Researcher: An arginine on a loop of this DNA-binding protein sits beside a helical surface of hydrophobic and charged residues. That is the site for my antibody Fv.

The target sequence is: MADKEEKLMTLKEVAEYLRLDEHTVYRMARKGKIPAFKIAGQWRFKKELIEKWLEQKIKSEAINDTNEEKK

The starting design is: VH: EVQLVESGGGLVQPGGSLRLSCAASGFTFSSYHMHWVRQAPGKGLEWVASINLNSGSTSYADSVKGRFTISADTSKNTAYLQMNSLRAEDTAVYYCARMPYEVLKRNYKAYWGQGTLVTVSS VL: DIQMTQSPSSLSASVGDRVTITCRASQSILFYLAWYQQKPGKAPKLLIYSYAILASGVPSRFSGSRSGTDFTLTISSLQPEDFATYYCQQQYSSPYTFGQGTKVEIK

Modelled complex:
């Protein structure tokens, strides 16, 4: 019952929340690189899991010491 | 390399207008926000306006809404701040800055211009 | 509007000291916080974005952390070139407000 009170996000909502392209979020979900559920053929996301995942990615990027722009 | 160069500052009477320009070189407009930030003499930083260079979406500080307009011309790699109905409290050094759009952009470099002084006084 | 309350307003420290500066948001800004360094007569310089990611070219002695709406900038070993005023800015929602600044003086 507690899990049913959590708001599930759509792929579009996650893309807006993370300021990422929808195609990028779709690829990550399909490849299992972002916490995602497939319900009735559609991707759904738990907001709390997305926030934890994002913070872990931010911390990982924070320790990556690259001083060059790649282009 | 990447540079931002502001121009258009100067002395203007209250009620007057100025148009600031921020000429960018060394990068292609993409997933960036451009911002105008001002700093009154001896004071801290105050955000003024921003434009999302992808979508064209704009936003403004309450203190300048209806008086200032931010815009960009991507063919000229230039952002603008049109300032109308200027007041004494608008006196500041105005900076333009490039800031990231995405949360996880790697190897991001921010760029700020040198600033251009706007003095609003009788 | 989201208010960003920075503390302390100023501090004095010796070369080699560990320095911390805090910034509190009046409401959730998720992870959208930047830290800037500004030296007298110069434009601000981005140090950290997304509360913890170092901007390109920023020395590793700078780090950022978050606990809820409380954000911290840490300089692990203060250097003479770190004399400056530091600002936080929330980049979550307009107006994208700055903190009031923290002046760091080196003795």
């Amino acid at each position: 019952m507690a899990d049913k009170e959590e708001k599930l996000m759509t792929l579009k909502e996650v893309a807006e929340y993370l300021r990422l392209d929808e195609h990028t979020v779709y690829r990550m979900a399909r490849k299992g690189k972002i916490p995602a559920f497939k319900i009735a053929g559609q991707w759904r996301f738990k907001k709390e899991l997305i926030e934890k995942w994002l913070e872990q990615k931010i911390k990982s990027e924070a320790i990556n010491d690259t001083n060059e722009e790649k282009k | 390399e990447v540079q931002l160069v502001e121009s258009g500052g100067g002395l203007v009477q209250p009620g007057g207008s100025l148009r600031l320009s921020c000429a960018a070189s060394g990068f292609t407009f993409s997933s960036y926000h451009m911002h105008w930030v001002r700093q009154a003499p001896g004071k801290g930083l105050e955000w003024v306006a921003s434009i999302n260079l992808n979508s064209g979406s704009t936003s403004y500080a309450d203190s300048v809404k209806g008086r200032f307009t931010i815009s960009a011309d991507t063919s000229k790699n230039t952002a603008y701040l049109q300032m109308n109905s200027l007041r004494a409290e608008d006196t500041a050094v105005y900076y333009c800055a490039r800031m990231p759009y995405e949360v996880l952009k790697r190897n991001y470099k921010a760029y700020w211009g040198q600033g251009t002084l706007v003095t609003v006084s009788s | 509007d989201i208010q960003m309350t920075q503390s302390p307003s100023s501090l004095s420290a010796s070369v080699g000291d560990r320095v911390t500066i805090t910034c509190r948001a009046s409401q959730s800004i998720l992870f959208y916080l930047a830290w800037y360094q500004q030296k007298p007569g110069k434009a601000p310089k981005l140090l950290i974005y997304s509360y913890a990611i170092l901007a390109s070219g920023v020395p590793s002695r700078f780090s950022g952390s978050r606990s809820g709406t409380d954000f911290t900038l840490t300089i692990s070993s203060l250097q003479p070139e770190d004399f400056a005023t530091y600002y936080c800015q929330q980049q979550y929602s307009s107006p994208y407000t700055f903190g009031q600044g923290t002046k760091v003086e080196i003795k």

How do they meet?

Modeller: Every structure and binding outcome here is a computed prediction, with nothing measured in an assay. HC and LC mark the binder's heavy and light chains, numbered sequentially along each rather than by an antibody scheme.

In CDR-H3, HC Val103 and Leu104 rest against target Leu54 and Ile58, while HC Arg106 pairs with target Glu61. LC Phe31, Tyr51 and Ile53 also gather around target Ile58, and framework residue LC Arg66 forms a salt bridge with target Glu55. The loop arginine, target Arg19, has backbone hydrogen bonds with LC Gln91 and Tyr92.

Researcher: Is the LC Tyr51 to Lys variant worth synthesizing for tighter binding?

Modeller: No, it is predicted to bind far worse. This CDR-L2 tyrosine hydrogen-bonds to target Glu55 and lies against both it and Ile58. Lysine might seem a natural partner for glutamate, but no reliable binding arrangement emerges, suggesting that charge cannot replace the ring's packing.

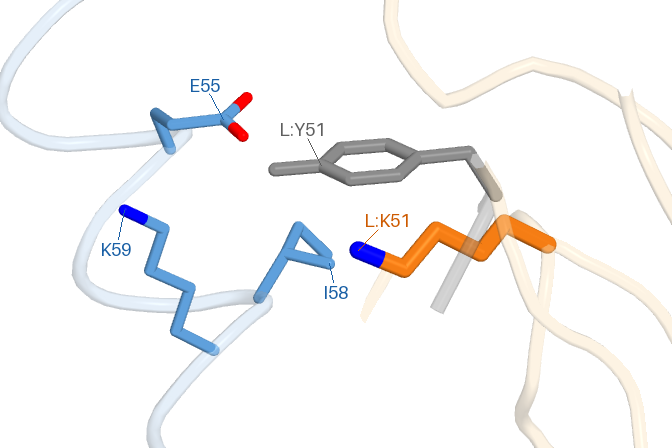
LC Tyr51 to Lys, with the old side chain gray, the new one orange, and target Glu55, Ile58 and Lys59 blue. Dashes in these pictures mark polar contacts in a single prediction; the discussion ignores those that don't recur across predictions.

Researcher: A colleague asks how HC Glu102 to Lys compares with the working design. What is your opinion?

Modeller: Predicted binding is comparable. The CDR-H3 glutamate only grazes target Arg19 and Leu20, whereas lysine forms a salt bridge with target Asp21. That pairing may just repay the cost of shedding water, and the change is not kept.

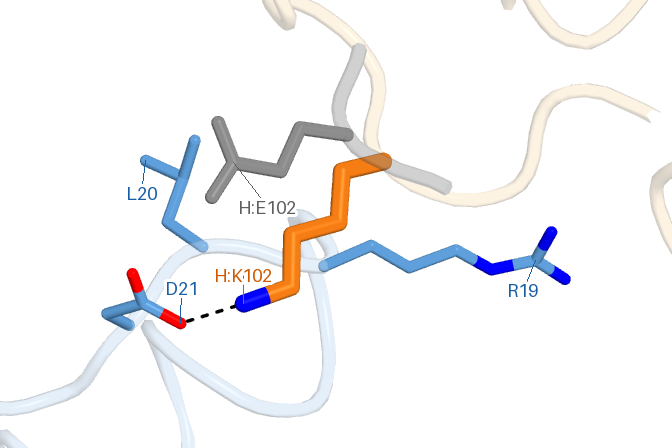
HC Glu102 to Lys, beside target Arg19, Leu20 and Asp21.

Researcher: Rate LC Tyr32 to Arg as positive, negative or null for affinity.

Modeller: Strongly negative, by prediction. The CDR-L1 tyrosine leans on target Arg19 and hydrogen-bonds to the backbone of target Tyr17. With arginine, the binder cannot be placed with confidence, possibly because two positive charges would meet.

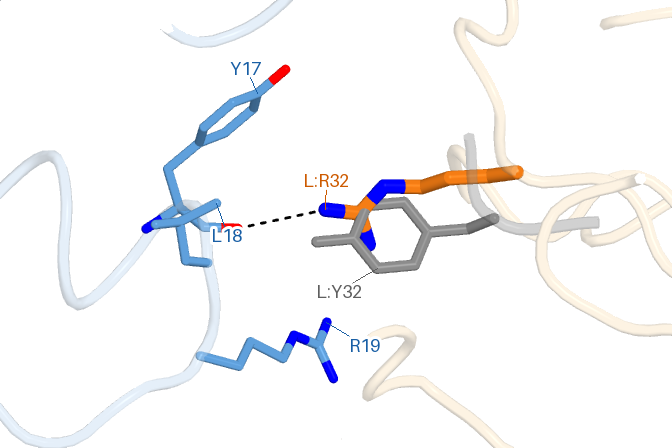
LC Tyr32 to Arg, beside target Tyr17, Leu18 and Arg19.

Researcher: Would LC Ser50 to Ala with LC Tyr51 to Arg be a gain or a loss?

Modeller: A large predicted loss. LC Ser50 hardly reaches target Ile58, so losing the better-connected tyrosine is the likelier cause. Still, the changes come together, and there is no dependable structure to inspect.

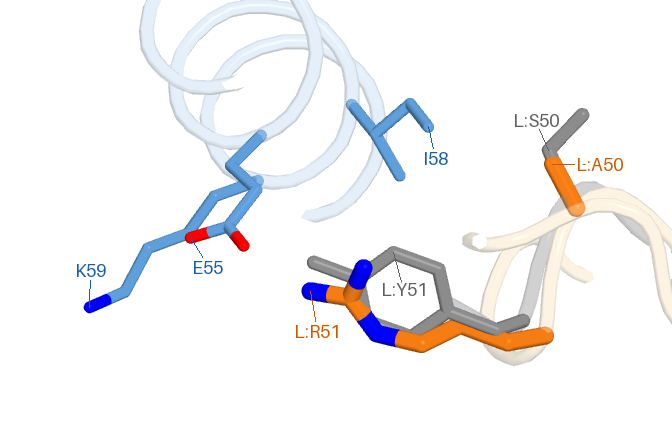
LC Ser50 to Ala and Tyr51 to Arg, near target Glu55, Ile58 and Lys59.

Researcher: Is LC Tyr51 to Leu worth making?

Modeller: No, it is expected to bind worse. Leucine is hydrophobic, but lacks the flat ring lying on target Ile58 and the hydroxyl for target Glu55. The modelled complex becomes uncertain, so hydrophobicity alone seems insufficient here.

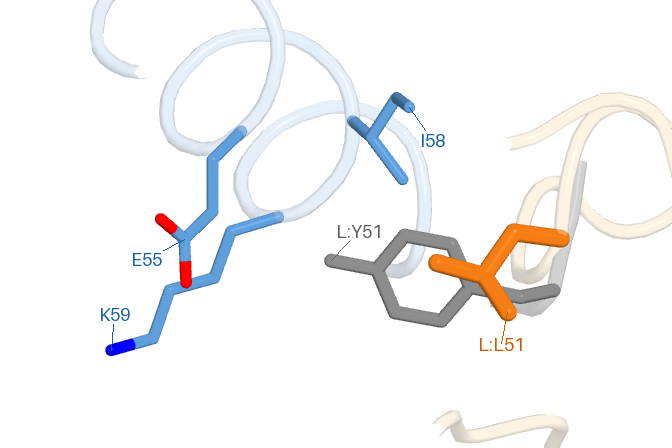
LC Tyr51 to Leu, near target Glu55, Ile58 and Lys59.

Researcher: My colleague asks about LC Phe31 to Arg with LC Tyr51 to Phe. Is binding weaker, stronger or comparable?

Modeller: Far weaker, in the prediction. LC Phe31, in CDR-L1, fits against target Glu51, Leu54, Glu55 and Ile58. Arginine would bring charge onto that partly hydrophobic patch, while the other change removes a hydroxyl. No convincing complex results, and either could be responsible.

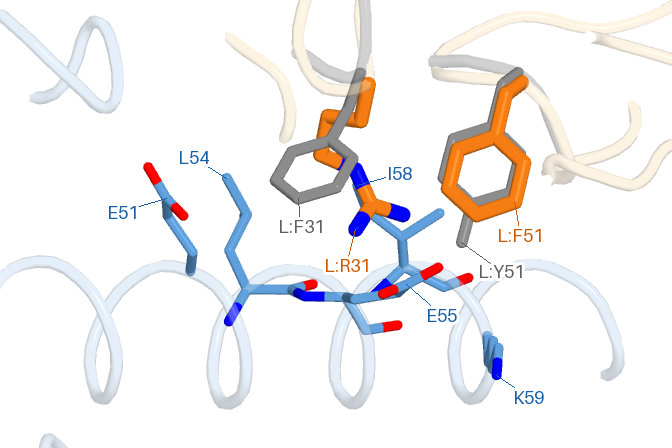
LC Phe31 to Arg and Tyr51 to Phe, laid onto the earlier design's pose, with target Glu51, Leu54, Glu55 and Ile58.

Researcher: How do you rate LC Ile53 to Tyr for affinity?

Modeller: Positive, by prediction, and this variant becomes the working design. At this CDR-L2 position, tyrosine keeps isoleucine's contacts with target Ile58 and Glu61 and adds a hydrogen bond to that glutamate. A ring with a polar tip plausibly suits this border between hydrophobic and charged surface. Elsewhere, HC Arg106 gains a salt bridge with target Asp65, and LC Ser60 meets target Glu69.

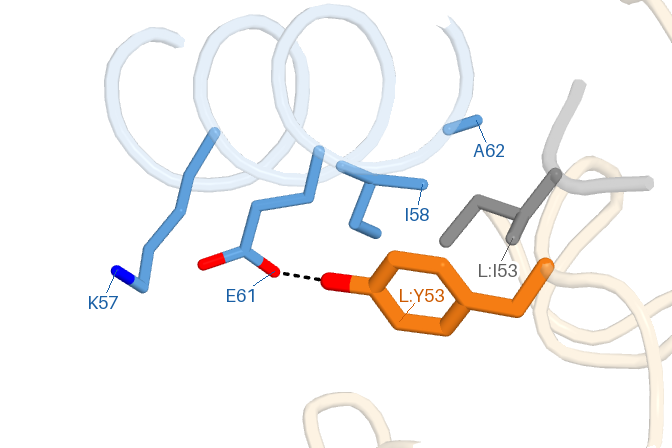
LC Ile53 to Tyr, with target Lys57, Ile58, Glu61 and Ala62.

Researcher: Would HC Leu104 to Tyr with LC Phe31 to Leu be a gain or a loss?

Modeller: A large computed loss. HC Leu104 nestles among target Trp53, Leu54, Lys57 and Ile58, where tyrosine may be too bulky. Leucine at LC 31 may cover less of the helix than phenylalanine. The variant has no trustworthy placement, and the two effects cannot be separated.

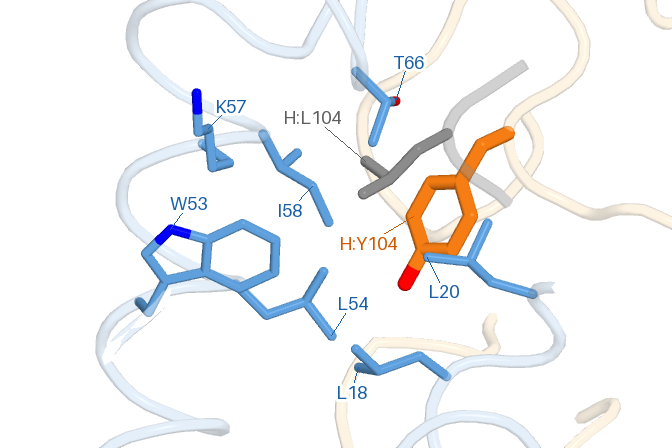
HC Leu104 to Tyr, among target Trp53, Leu54, Lys57 and Ile58.

Researcher: Is LC Tyr51 to Met with LC Tyr53 to Lys worth synthesizing?

Modeller: No, predicted binding is far worse. Both rings touch target Ile58 in the working design. LC Tyr53 also hydrogen-bonds to target Glu61, though LC Tyr51 no longer bonds to target Glu55. Two flexible chains may cover the helix poorly, but the variant's geometry is too uncertain to tell.

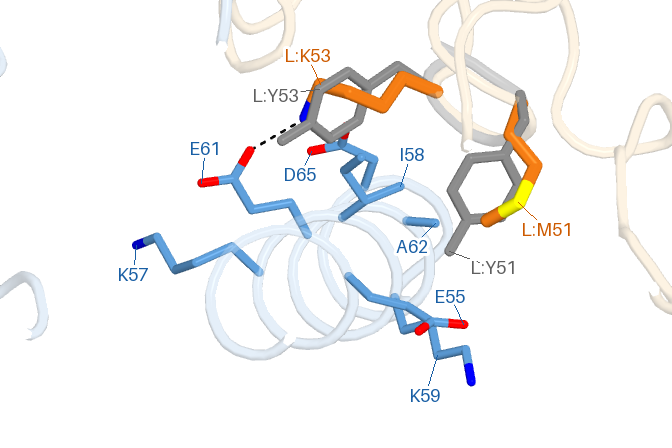
LC Tyr51 to Met and Tyr53 to Lys, near target Glu55, Ile58 and Glu61.

Researcher: What should I tell my colleague about LC Tyr53 to Asn alone?

Modeller: That it is expected to bind far more poorly than the working design. Asparagine can form hydrogen bonds, but is probably too short to cover target Ile58 and reach Glu61 as tyrosine does. No clear docking emerges.

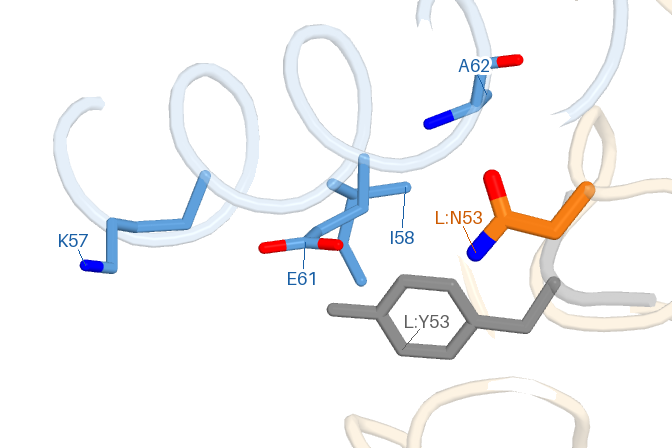
LC Tyr53 to Asn, with target Lys57, Ile58, Glu61 and Ala62.

Researcher: Rate HC Tyr101 to Trp with HC Val103 to Ile: positive, negative or null?

Modeller: Positive for predicted affinity, and both CDR-H3 changes join the working design. Tryptophan lies against target Arg19 as tyrosine does, offering a broader ring. Isoleucine keeps valine's contacts with target Leu18 and Leu54 and extends to Ile58. Either or both may supply the benefit.

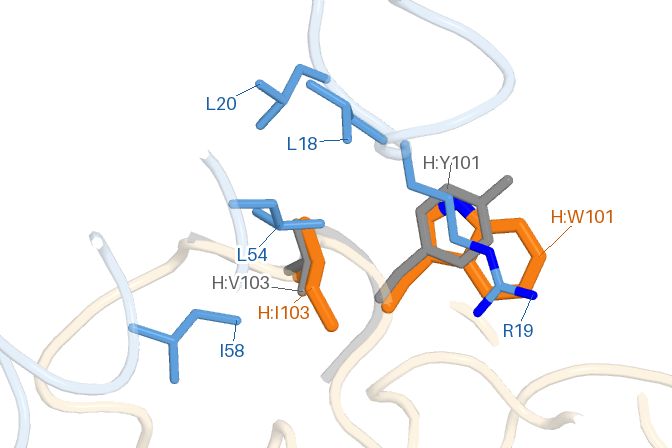
HC Tyr101 to Trp and Val103 to Ile, with target Leu18, Arg19, Leu54 and Ile58.

Researcher: Would HC Ile103 to Val with LC Tyr53 to Leu be a gain or a loss?

Modeller: A predicted loss. Valine gives up target Ile58. Leucine still touches target Ile58, Glu61 and Ala62, but loses the hydrogen bond to Glu61. HC Arg106 also loses its packing against target Glu61 and its salt bridge with Asp65, and LC Ser60 parts from target Thr66. Both changes may contribute.

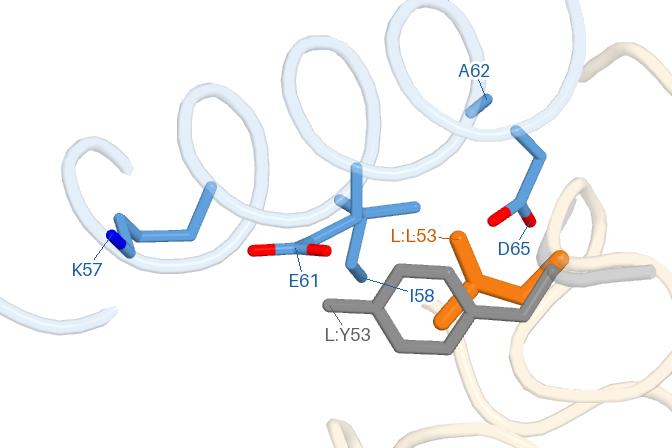
LC Tyr53 to Leu, with target Ile58, Glu61, Ala62 and Asp65.

Researcher: Is HC Trp101 to Glu with LC Leu30 to Ala worth making?

Modeller: No, modelled binding is worse. Despite its opposite charge, glutamate only brushes target Arg19, where tryptophan makes close contact. Alanine in CDR-L1 still meets target Tyr17, with less surface to offer than leucine. Reduced packing at either position could explain it.

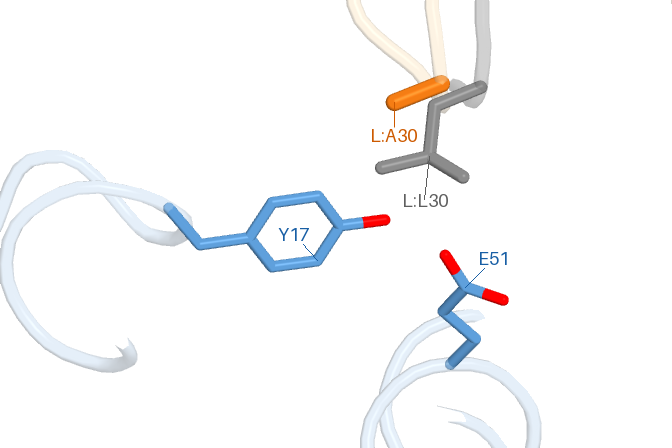
LC Leu30 to Ala, near target Tyr17 and Glu51.

Researcher: My colleague wonders how HC Leu104 to Asn with LC Ala52 to Ser compares. Your view?

Modeller: It is predicted to bind much more poorly. Asparagine would put a polar amide where leucine meets target Leu54, Lys57 and Ile58. LC Ala52 only skims target Ile58 and Ala62, so I suspect the HC change, but it is not isolated and the variant yields no reliable complex.

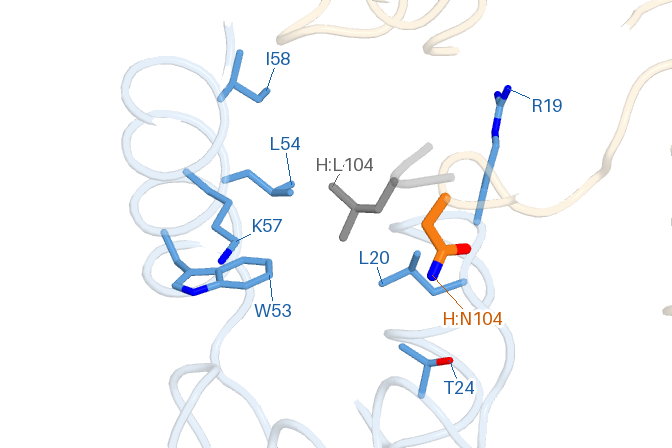
HC Leu104 to Asn, near target Leu20, Leu54, Lys57 and Ile58.

Researcher: How do you rate LC Tyr92 to Leu?

Modeller: Null for predicted affinity, so tyrosine stays. Both residues make the same backbone hydrogen bond from CDR-L3 to target Arg19, which probably explains why the side chain matters little.

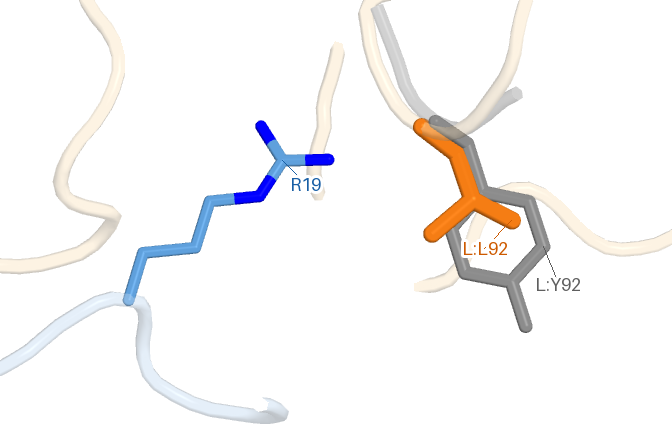
LC Tyr92 to Leu, beside target Arg19.

Researcher: Would LC Tyr32 to Phe be a gain or a loss?

Modeller: A predicted gain, and it is carried forward. The hydrogen bond to the backbone of target Tyr17 disappears, but the ring stays on target Arg19 and now meets Leu18 too. HC Arg106 loses its packing against target Glu61. The ring may settle better without its hydroxyl, though the contacts only partly explain the gain.

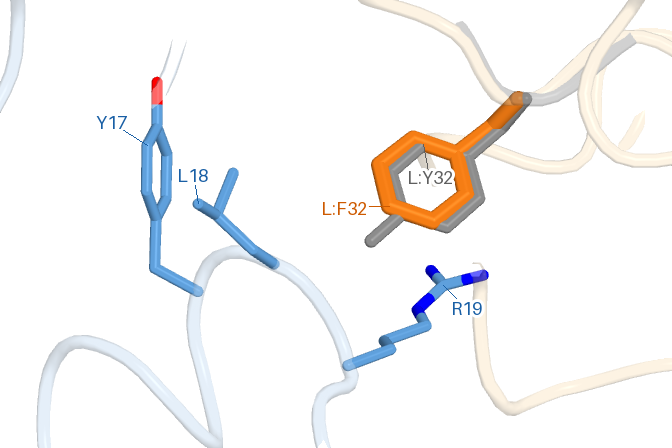
LC Tyr32 to Phe, beside target Tyr17, Leu18 and Arg19.

Researcher: Which design comes out best overall?

Modeller: The one combining HC Tyr101 to Trp, HC Val103 to Ile, LC Tyr32 to Phe and LC Ile53 to Tyr. It is predicted to bind far better than the start, with moderate confidence in its interface.

Its sequence is: VH: EVQLVESGGGLVQPGGSLRLSCAASGFTFSSYHMHWVRQAPGKGLEWVASINLNSGSTSYADSVKGRFTISADTSKNTAYLQMNSLRAEDTAVYYCARMPWEILKRNYKAYWGQGTLVTVSS VL: DIQMTQSPSSLSASVGDRVTITCRASQSILFFLAWYQQKPGKAPKLLIYSYAYLASGVPSRFSGSRSGTDFTLTISSLQPEDFATYYCQQQYSSPYTFGQGTKVEIK

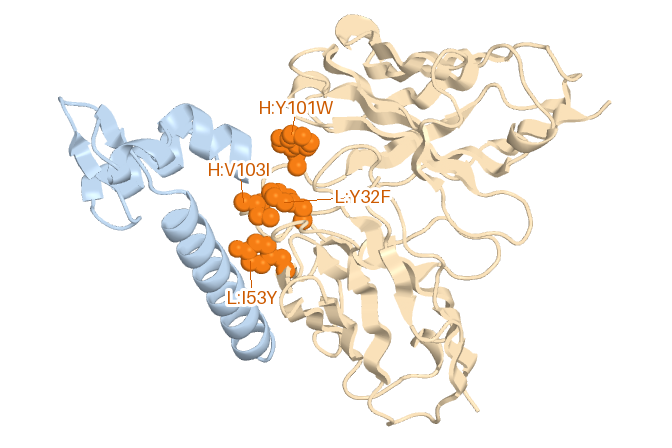
The whole final complex, with the target pale blue, the binder pale orange, and side chains that differ from the start as orange spheres.

Researcher: What does this target want from a binder?

Modeller: The predictions favor close hydrophobic cover over target Leu54 and Ile58. Aliphatic HC Ile103 and Leu104 supply it together with aromatic LC Phe31 and Tyr51. At LC 53 they favor tyrosine, which both covers target Ile58 and hydrogen-bonds to Glu61.

Around target Arg19, they favor rings at HC 101 and LC 32, with phenylalanine preferred at the latter. HC Trp101 and Ile103 are supported as a pair. LC Gln91 and Tyr92 add backbone hydrogen bonds, and position 92 tolerates leucine. Salt bridges flank the core, from HC Arg106 to target Glu61 and Asp65 and from LC Arg66 to target Glu55, although no variant tests those arginines directly.

The predictions argue against trading interface rings for charged or smaller side chains, even beside an opposite charge. Less certainly, since those changes come in pairs, they disfavor bulky or polar replacements for HC Leu104. An extra salt bridge need not help and a hydrogen bond can be expendable, so they favor preserving the packing first.